# Design review of an antibody Fv against a Rap1a immunity protein

The surface covered by this antibody Fv comprised two helical stretches, an exposed loop and the C-terminal end of its target, a Rap1a immunity protein domain-containing protein from Marichromatium. All structures and binding outcomes described here were computed, and none was measured in an assay.

Target sequence: MRSTPSLRQRLLTACLLPLLAAPALALERQDFDYETTRNLYNICSVPSGDAHAMTAALACRAFIEATMQYHDAVSAHEALEPLVCHPPKATLADAQAAFLDWAGKHADEGSLMDEVPVKGVVRALAERYPCR

Starting design: VH: QVQLQQSDAELVKPGASVKISCKASGYTYIFVAIHWVKQKPEQGLEWIGYIYLDFGITKYNEKFKGKATLTADKSSSTAYMQLNSLTSEDSAVYFCKMGIKGYWGQGTTLTVSS VL: DIVMTQSQKFMSTSLGNRVSVTCKASQNVGSSVAWFQQKPGQSPKTLIYSASNRASGVPDRFTGSGSGTDFTLTINNVQSEDLAEYFCQQTYDTTRTFGGGTKLEIK

The predicted pose of the binder on its target:
Amino acid sequence: MRSTPSLRQRLLTACLLPLLAAPALALERQDFDYETTRNLYNICSVPSGDAHAMTAALACRAFIEATMQYHDAVSAHEALEPLVCHPPKATLADAQAAFLDWAGKHADEGSLMDEVPVKGVVRALAERYPCR
Amino acid sequence: QVQLQQSDAELVKPGASVKISCKASGYTYIFVAIHWVKQKPEQGLEWIGYIYLDFGITKYNEKFKGKATLTADKSSSTAYMQLNSLTSEDSAVYFCKMGIKGYWGQGTTLTVSS
Amino acid sequence: DIVMTQSQKFMSTSLGNRVSVTCKASQNVGSSVAWFQQKPGQSPKTLIYSASNRASGVPDRFTGSGSGTDFTLTINNVQSEDLAEYFCQQTYDTTRTFGGGTKLEIK
């Protein structure tokens, strides 16, 4: 058997390998064109310390709020079966967390992540808050 | 105006499978479910399940799980229902229906006869 | 499954009369009830949704009422074209269920 690396090298290798093998998705200007669910995922994933954190947070929340207001209004007005049934106490922060969790699980699935972001938000919330 | 056009009547033998189509037009929303309903002669209506055309998300009446399979082709706005392992109990008129307001297809008569 | 019961299978009336078709749910379904009309050889047609909302193109003489477990479709000023079978449906539960139907005949 080959010699094991030093504890320092084993720890650094383990920490660096995941970071180097999974490059962080950078926020791009075209993400704000909202063409794909991936665009919205990039916006909603901006960490709070980033120079664009305030803008990204407002954009993310505004998009999710508008999506759900439209879903609810169209479902009620056209008497459609709703895809999402929010509990009364669910917050916009809860909805964002549901979308981030869902999109993270599906990040490598182009068939889902290339859809318009309205569909990605609805899929995520329909999984978290299904109707009876 | 919303219209649902179903495929033609089918005459099939027991044990076979059949696929019934429902082409939707005149709608503009992506939150649209197509429901399937069974009606036997002199009997009531039974709900089979639904599919969202754009999402592919389905719900089934437990009674019809394994009997019916719902699919959709969003590019053609067409919902499909496949019925498997056909018996005389599957002979009925099958309707598709859009939304709670209920735009109904014209019905597809299935006759299972040996 | 939620059972929807239409206790009268047949009803007979005269032109111009008022009739009421009843439907009882085996549990509380709120206002999540629809009514359909089916004439012989035709597809069902939605009359009422959400217990009391008339579908587009349905004459004002059709009204729906009720909530919870007891629902009524009322037909005022019955016309000859109202000769049909009438079904209720609950949409409260994922598994939709229909009433057994009420056939309206005109003397």

Numbering runs sequentially along each chain and follows no antibody scheme. Binder residues are labelled heavy or light.

In the starting model, heavy Phe31 and Phe55 lay against the target's helices. Heavy Tyr52, heavy Ile100 and light Arg96 met the target loop from Ala79 to Leu83, while CDR-L3 reached the target's terminal Arg132. Each trial applied swaps to the reference, meaning the best design so far, and was compared with it.

## The helical face and the Glu81 loop

Trial 1 combined heavy Ile30Glu and Phe31Arg in CDR-H1 with heavy Tyr52Trp in CDR-H2, and was predicted to impair binding severely. In the reference, heavy Ile30 grazed target Val118 and Lys119, and heavy Phe31 nestled among target Tyr70, His71, Val74, Leu83 and Val122. Heavy Tyr52 hydrogen-bonded to the backbone of target Glu81 and Pro82. The variant could not be placed reliably on the target. A charge in that largely nonpolar patch was a plausible cause, but no swap was isolated.

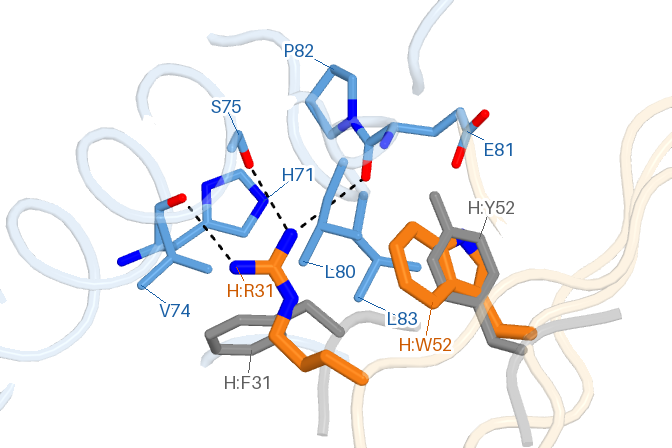
Heavy Phe31Arg and Tyr52Trp are shown with old side chains in gray, new ones in orange, and target residues including His71, Val74, Glu81 and Leu83 in blue. Throughout, dashed lines are the polar contacts of just the one model drawn; a bond that most other predictions lack is treated as absent in the text.

Trial 2, heavy Ala33Asn in CDR-H1, gave a better predicted binder. The alanine had made no lasting contact, whereas the asparagine hydrogen-bonded to target Glu81. An amide is a natural donor to a carboxylate, and this gain apparently outweighed the loss of heavy Tyr29's hydrogen bond to target Glu78 and heavy His35's packing against target Glu81. This design became the reference.

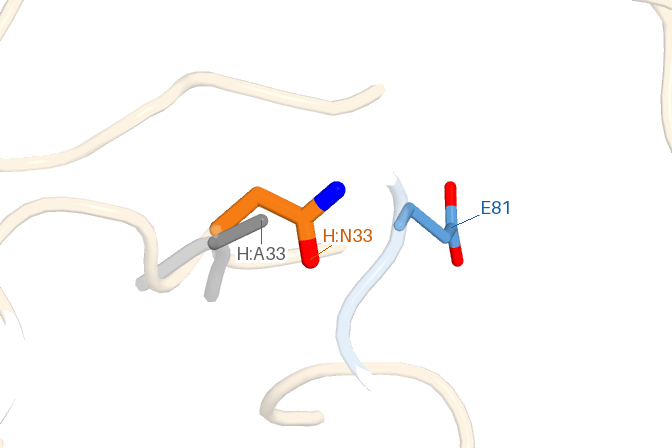
Heavy Ala33Asn is shown beside target Glu81.

Trial 3 made heavy Phe31Met, Phe55Trp in CDR-H2 and Ile100Met in CDR-H3, yielding a poorer predicted binder. Heavy Met31 touched target His71, Ser75 and Leu80, abandoning most of the ring's partners. Heavy Trp55 and Met100 preserved their predecessors' contacts. Heavy Tyr29 replaced heavy Val32 against target Leu80, and heavy Lys74 lost a salt bridge to target Glu115. The vacated helical patch may have mattered most, although the swaps were not separated.

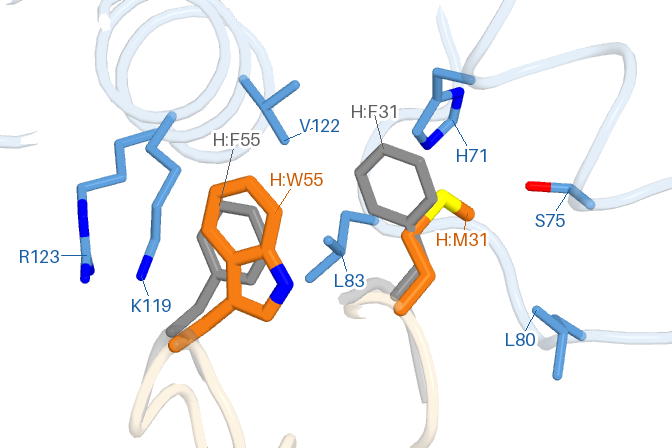
Heavy Phe31Met and Phe55Trp appear with target residues including His71, Leu80, Lys119 and Arg123.

Trial 4 joined heavy Phe31Met and Tyr52Val to light Asp93Leu in CDR-L3, and the result was a far poorer predicted binder. Light Asp93 had only brushed target Arg132, while both heavy-chain rings had rested on target Leu83 and engaged its surroundings. Removing them together was the likelier problem, but no dependable complex emerged to confirm it.

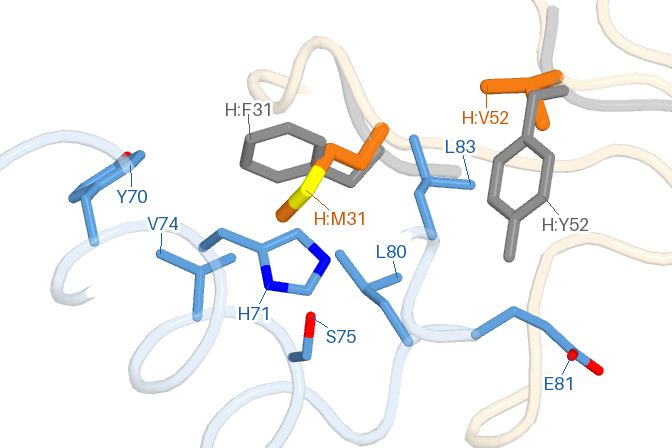
Heavy Phe31Met and Tyr52Val are drawn near target Tyr70, His71, Val74, Glu81 and Leu83.

In trial 5, heavy Tyr52Arg alone was predicted to impair binding greatly. The tyrosine had paired hydrogen bonds to the target loop's backbone with packing against target Leu83. Arginine can also donate hydrogen bonds, but its flexible, charged chain probably could not replace a hydroxyl held on a rigid ring. The variant's binding position was left uncertain.

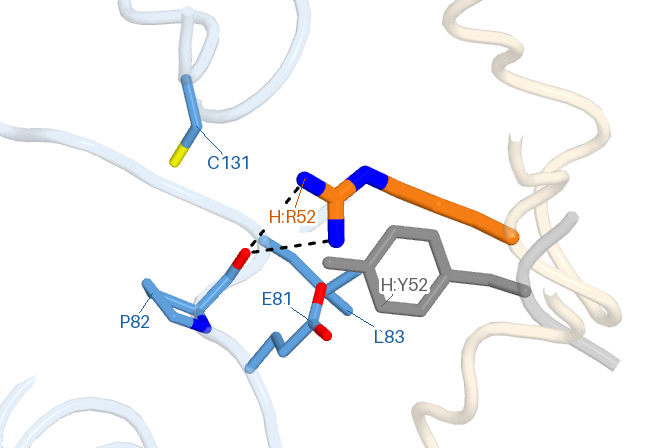
Heavy Tyr52Arg is shown with target Glu81, Pro82, Leu83 and Cys131.

Trial 6, heavy Phe55Tyr, produced a much poorer predicted binder. The phenylalanine had lain against target Leu83, Lys119, Val122 and Arg123, with its backbone hydrogen-bonded to that arginine. With tyrosine there was no trustworthy arrangement to inspect. Because the larger tryptophan had kept these contacts in trial 3, the cost of burying a hydroxyl seemed a better explanation than size alone.

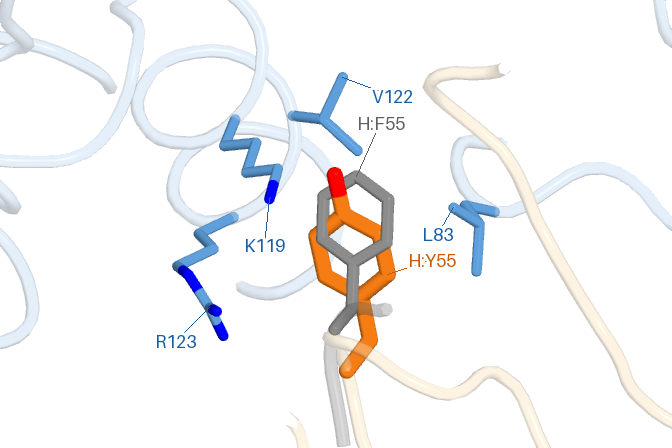
Heavy Phe55Tyr appears among target Leu83, Lys119, Val122 and Arg123.

Trial 7 brought together heavy His35Arg in CDR-H1, heavy Tyr52Phe and heavy Ile100Lys, and was predicted to impair binding. Heavy Arg35 turned a hydrogen bond with target Glu81 into a salt bridge, while heavy Phe52 stayed against the loop without the tyrosine's hydrogen bonds. Heavy Lys100 gained a backbone bond to target Ala79 but no longer touched target Glu81. Heavy Lys59 gained a hydrogen bond to the backbone of target Cys131, and light Thr94 traded its bond to target Arg132 for packing. The new polar contacts apparently did not repay the combined losses.

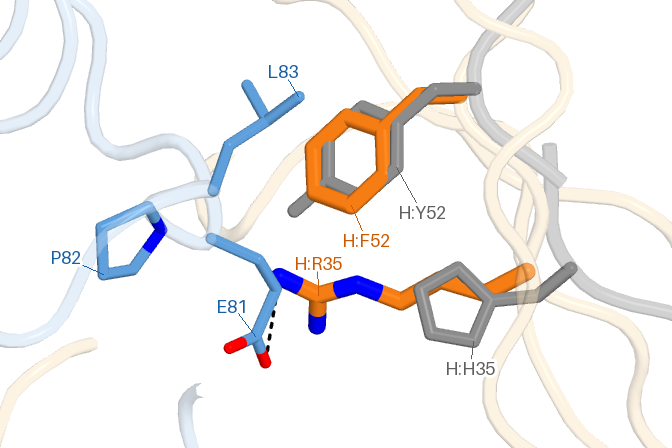
Heavy Tyr52Phe and His35Arg are drawn with target Glu81, Pro82 and Leu83.

With heavy Tyr29Phe in CDR-H1, trial 8 gave a poorer predicted binder. Both rings rested on target Val74 and Glu78, and the tyrosine's hydrogen bond had already disappeared in trial 2, so the contacts did not explain the decline.

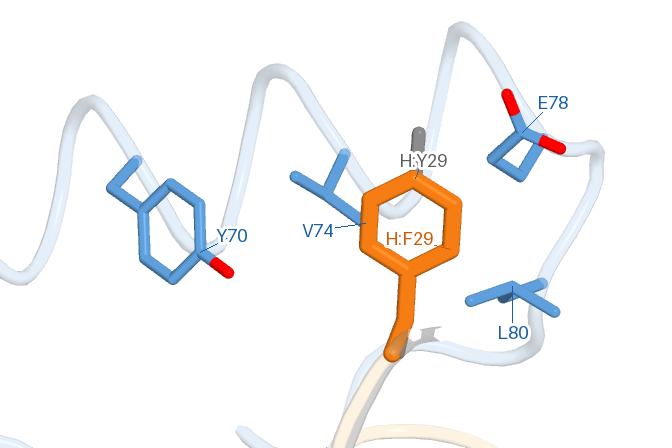
Heavy Tyr29Phe is shown near target Tyr70, Val74, Glu78 and Leu80.

## CDR-H3, CDR-L3 and the target's C terminus

Trial 9 combined heavy Ile100Leu with light Thr91Tyr and Thr94Ser in CDR-L3, and was predicted to improve binding. Heavy Leu100 kept the packing against target Ala79 and Glu81 and added a backbone-to-backbone hydrogen bond with that alanine. Light position 91 had no persistent contact before or after, and light Ser94 lost the threonine's bond to the backbone of target Arg132. Leucine branches farther from the backbone than isoleucine and may have fitted the loop more easily, but the credit belonged to the set. All three swaps entered the reference.

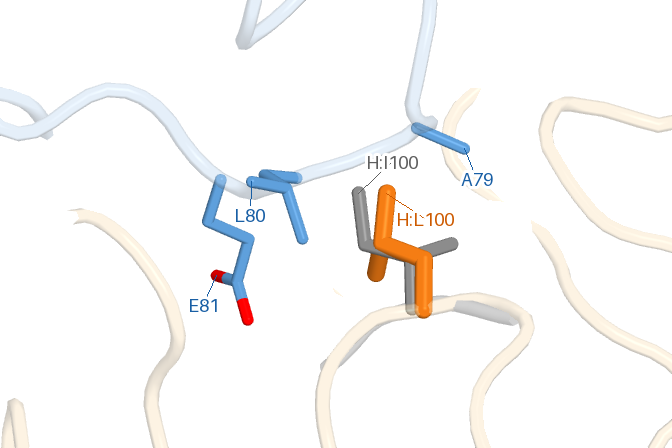
Heavy Ile100Leu appears beside target Ala79, Leu80 and Glu81.

Trial 10, light Thr95Pro in CDR-L3, yielded a better predicted binder. Neither residue engaged the target steadily, but light Asp93 gained a salt bridge to target Arg132, and light Arg96 gained a hydrogen bond to that residue's backbone. Heavy Leu100 also reached target Leu80. Proline restricts backbone rotation, so it may have held its neighbours toward the target's C terminus. The swap was carried forward.

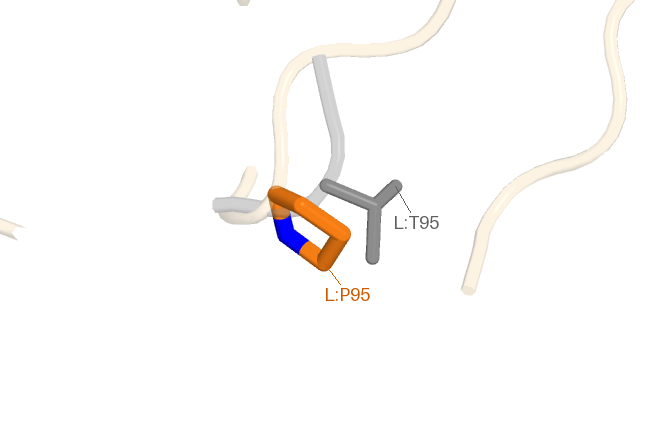
Light Thr95Pro is shown with no target residue near enough to draw.

## CDR-H1, CDR-H2 and the rim of the site

Trial 11 made heavy Ile30Met, Asn33Arg and Phe55Trp, which together were predicted to impair binding sharply. In the reference, heavy Ile30 skimmed target Val118 and Lys119, heavy Asn33 by now only grazed target Glu81, and heavy Phe55 retained its helical contacts. No credible complex was obtained. Crowding by the larger side chains was possible, but could not be traced to one swap.

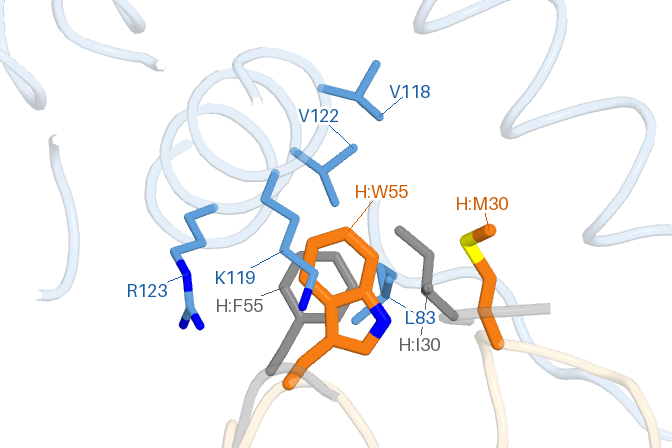
Heavy Phe55Trp and Ile30Met are drawn with target Leu83, Val118, Lys119, Val122 and Arg123.

Trial 12 altered CDR-H2 through heavy Tyr52Asn, Asp54Gly and Lys59Tyr, giving a far poorer predicted binder. Besides the tyrosine's hold on the target loop, the reference had a salt bridge and backbone hydrogen bond from heavy Asp54 to target Lys119, and a bond from heavy Lys59 to the backbone of target Cys131. The variant's placement was unresolved, perhaps because so much polar anchoring changed at once.

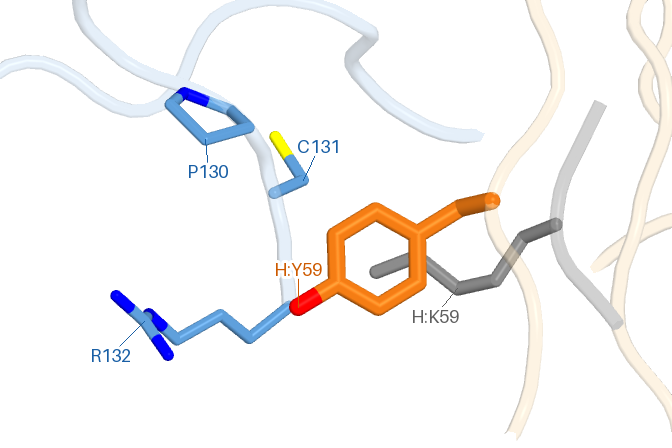
Heavy Lys59Tyr is shown near target Pro130, Cys131 and Arg132.

In trial 13, heavy Tyr29Ser left predicted binding about unchanged, and the reference stood. The tyrosine had leaned on target Val74 and Glu78, whereas serine scarcely reached target Val74 and Leu80. The ring therefore seemed dispensable. Alongside trial 8, this hinted that polarity suited the position, although the two trials had different references.

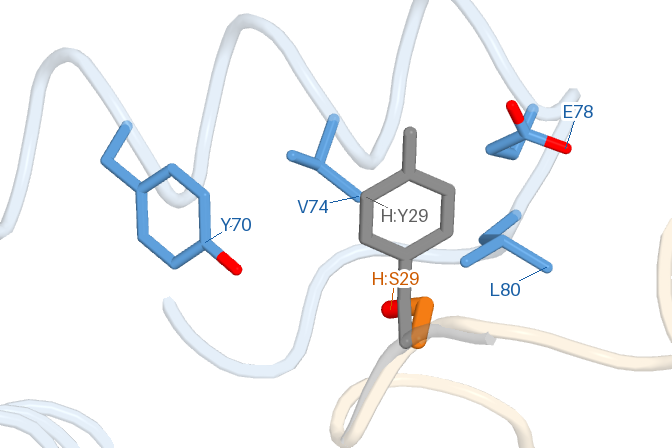
Heavy Tyr29Ser appears with target Tyr70, Val74, Glu78 and Leu80.

Trial 14 combined heavy Val32Leu in CDR-H1, heavy Lys59Tyr and the framework swap light Tyr49Gly, and was predicted to impair binding. Heavy Leu32 loosened the valine's contact with target Leu80, heavy Tyr59 lost the bond to target Cys131, and light Gly49 gave up the packing against target Ala79. At target Glu81, heavy Asn33 gained packing and a bond to the backbone as heavy His35 lost its hydrogen bond. Any of these losses could have contributed.

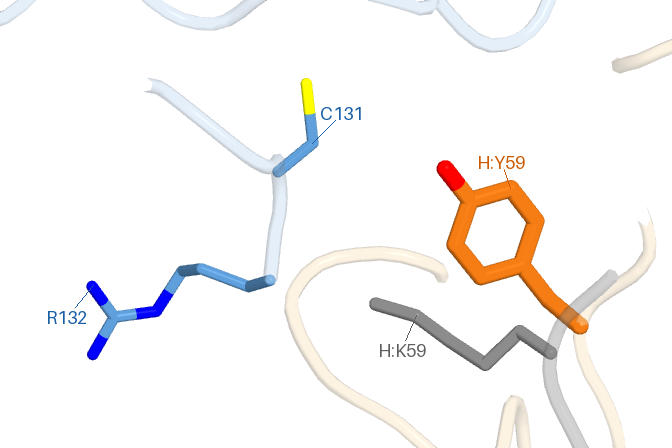
Heavy Lys59Tyr is drawn beside target Cys131 and Arg132.

Trial 15, heavy Phe31Asp, resulted in a poorer predicted binder. The ring's broad packing across the helical patch gave way to glancing contacts, as might be expected of a short, charged side chain on a largely nonpolar surface. Heavy Asp54 also lost its backbone bond to target Lys119. New contacts from heavy Tyr29 to target Glu78 and Leu80, and from heavy Ile30 to target Lys119, evidently did not compensate.

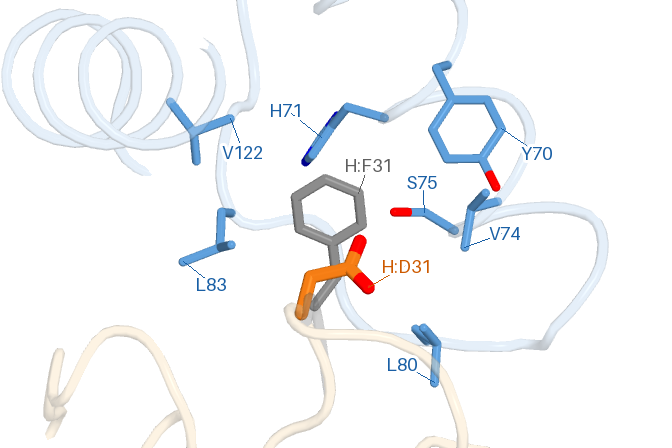
Heavy Phe31Asp is shown among target residues including Tyr70, His71, Val74, Leu83 and Val122.

## The whole interface

The best design came from trial 10 and was a far better predicted binder than the start, with a confidently modelled interface. It carried heavy Ala33Asn and Ile100Leu, plus light Thr91Tyr, Thr94Ser and Thr95Pro.

Final design: VH: QVQLQQSDAELVKPGASVKISCKASGYTYIFVNIHWVKQKPEQGLEWIGYIYLDFGITKYNEKFKGKATLTADKSSSTAYMQLNSLTSEDSAVYFCKMGLKGYWGQGTTLTVSS VL: DIVMTQSQKFMSTSLGNRVSVTCKASQNVGSSVAWFQQKPGQSPKTLIYSASNRASGVPDRFTGSGSGTDFTLTINNVQSEDLAEYFCQQYYDSPRTFGGGTKLEIK

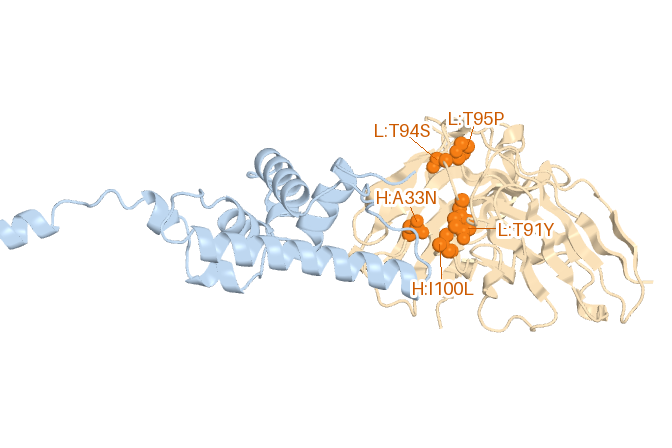
The final complex is shown with the target in pale blue, the binder in pale orange and side chains that differ from the start as orange spheres.

The predictions favored an aromatic core around target Leu83: phenylalanine at heavy 31 and 55 against the helices, and tyrosine at heavy 52 bonding to the loop backbone. Every trial that altered this core fared worse. Single swaps argued specifically against aspartate at heavy 31, arginine at heavy 52 and tyrosine at heavy 55.

Around that core, the favored design offered target Glu81 polar partners in heavy His35 and light Arg96. Asparagine at heavy 33 helped when introduced, although its contact later faded. Leucine at heavy 100 covered the loop, with support only from a combined trial, and proline at light 95 appeared to orient its charged neighbours toward target Arg132. Heavy Val32, Asp54 and Lys59 and light Tyr49 seemed worth retaining, though none was tested alone, while heavy 29 tolerated a small polar side chain.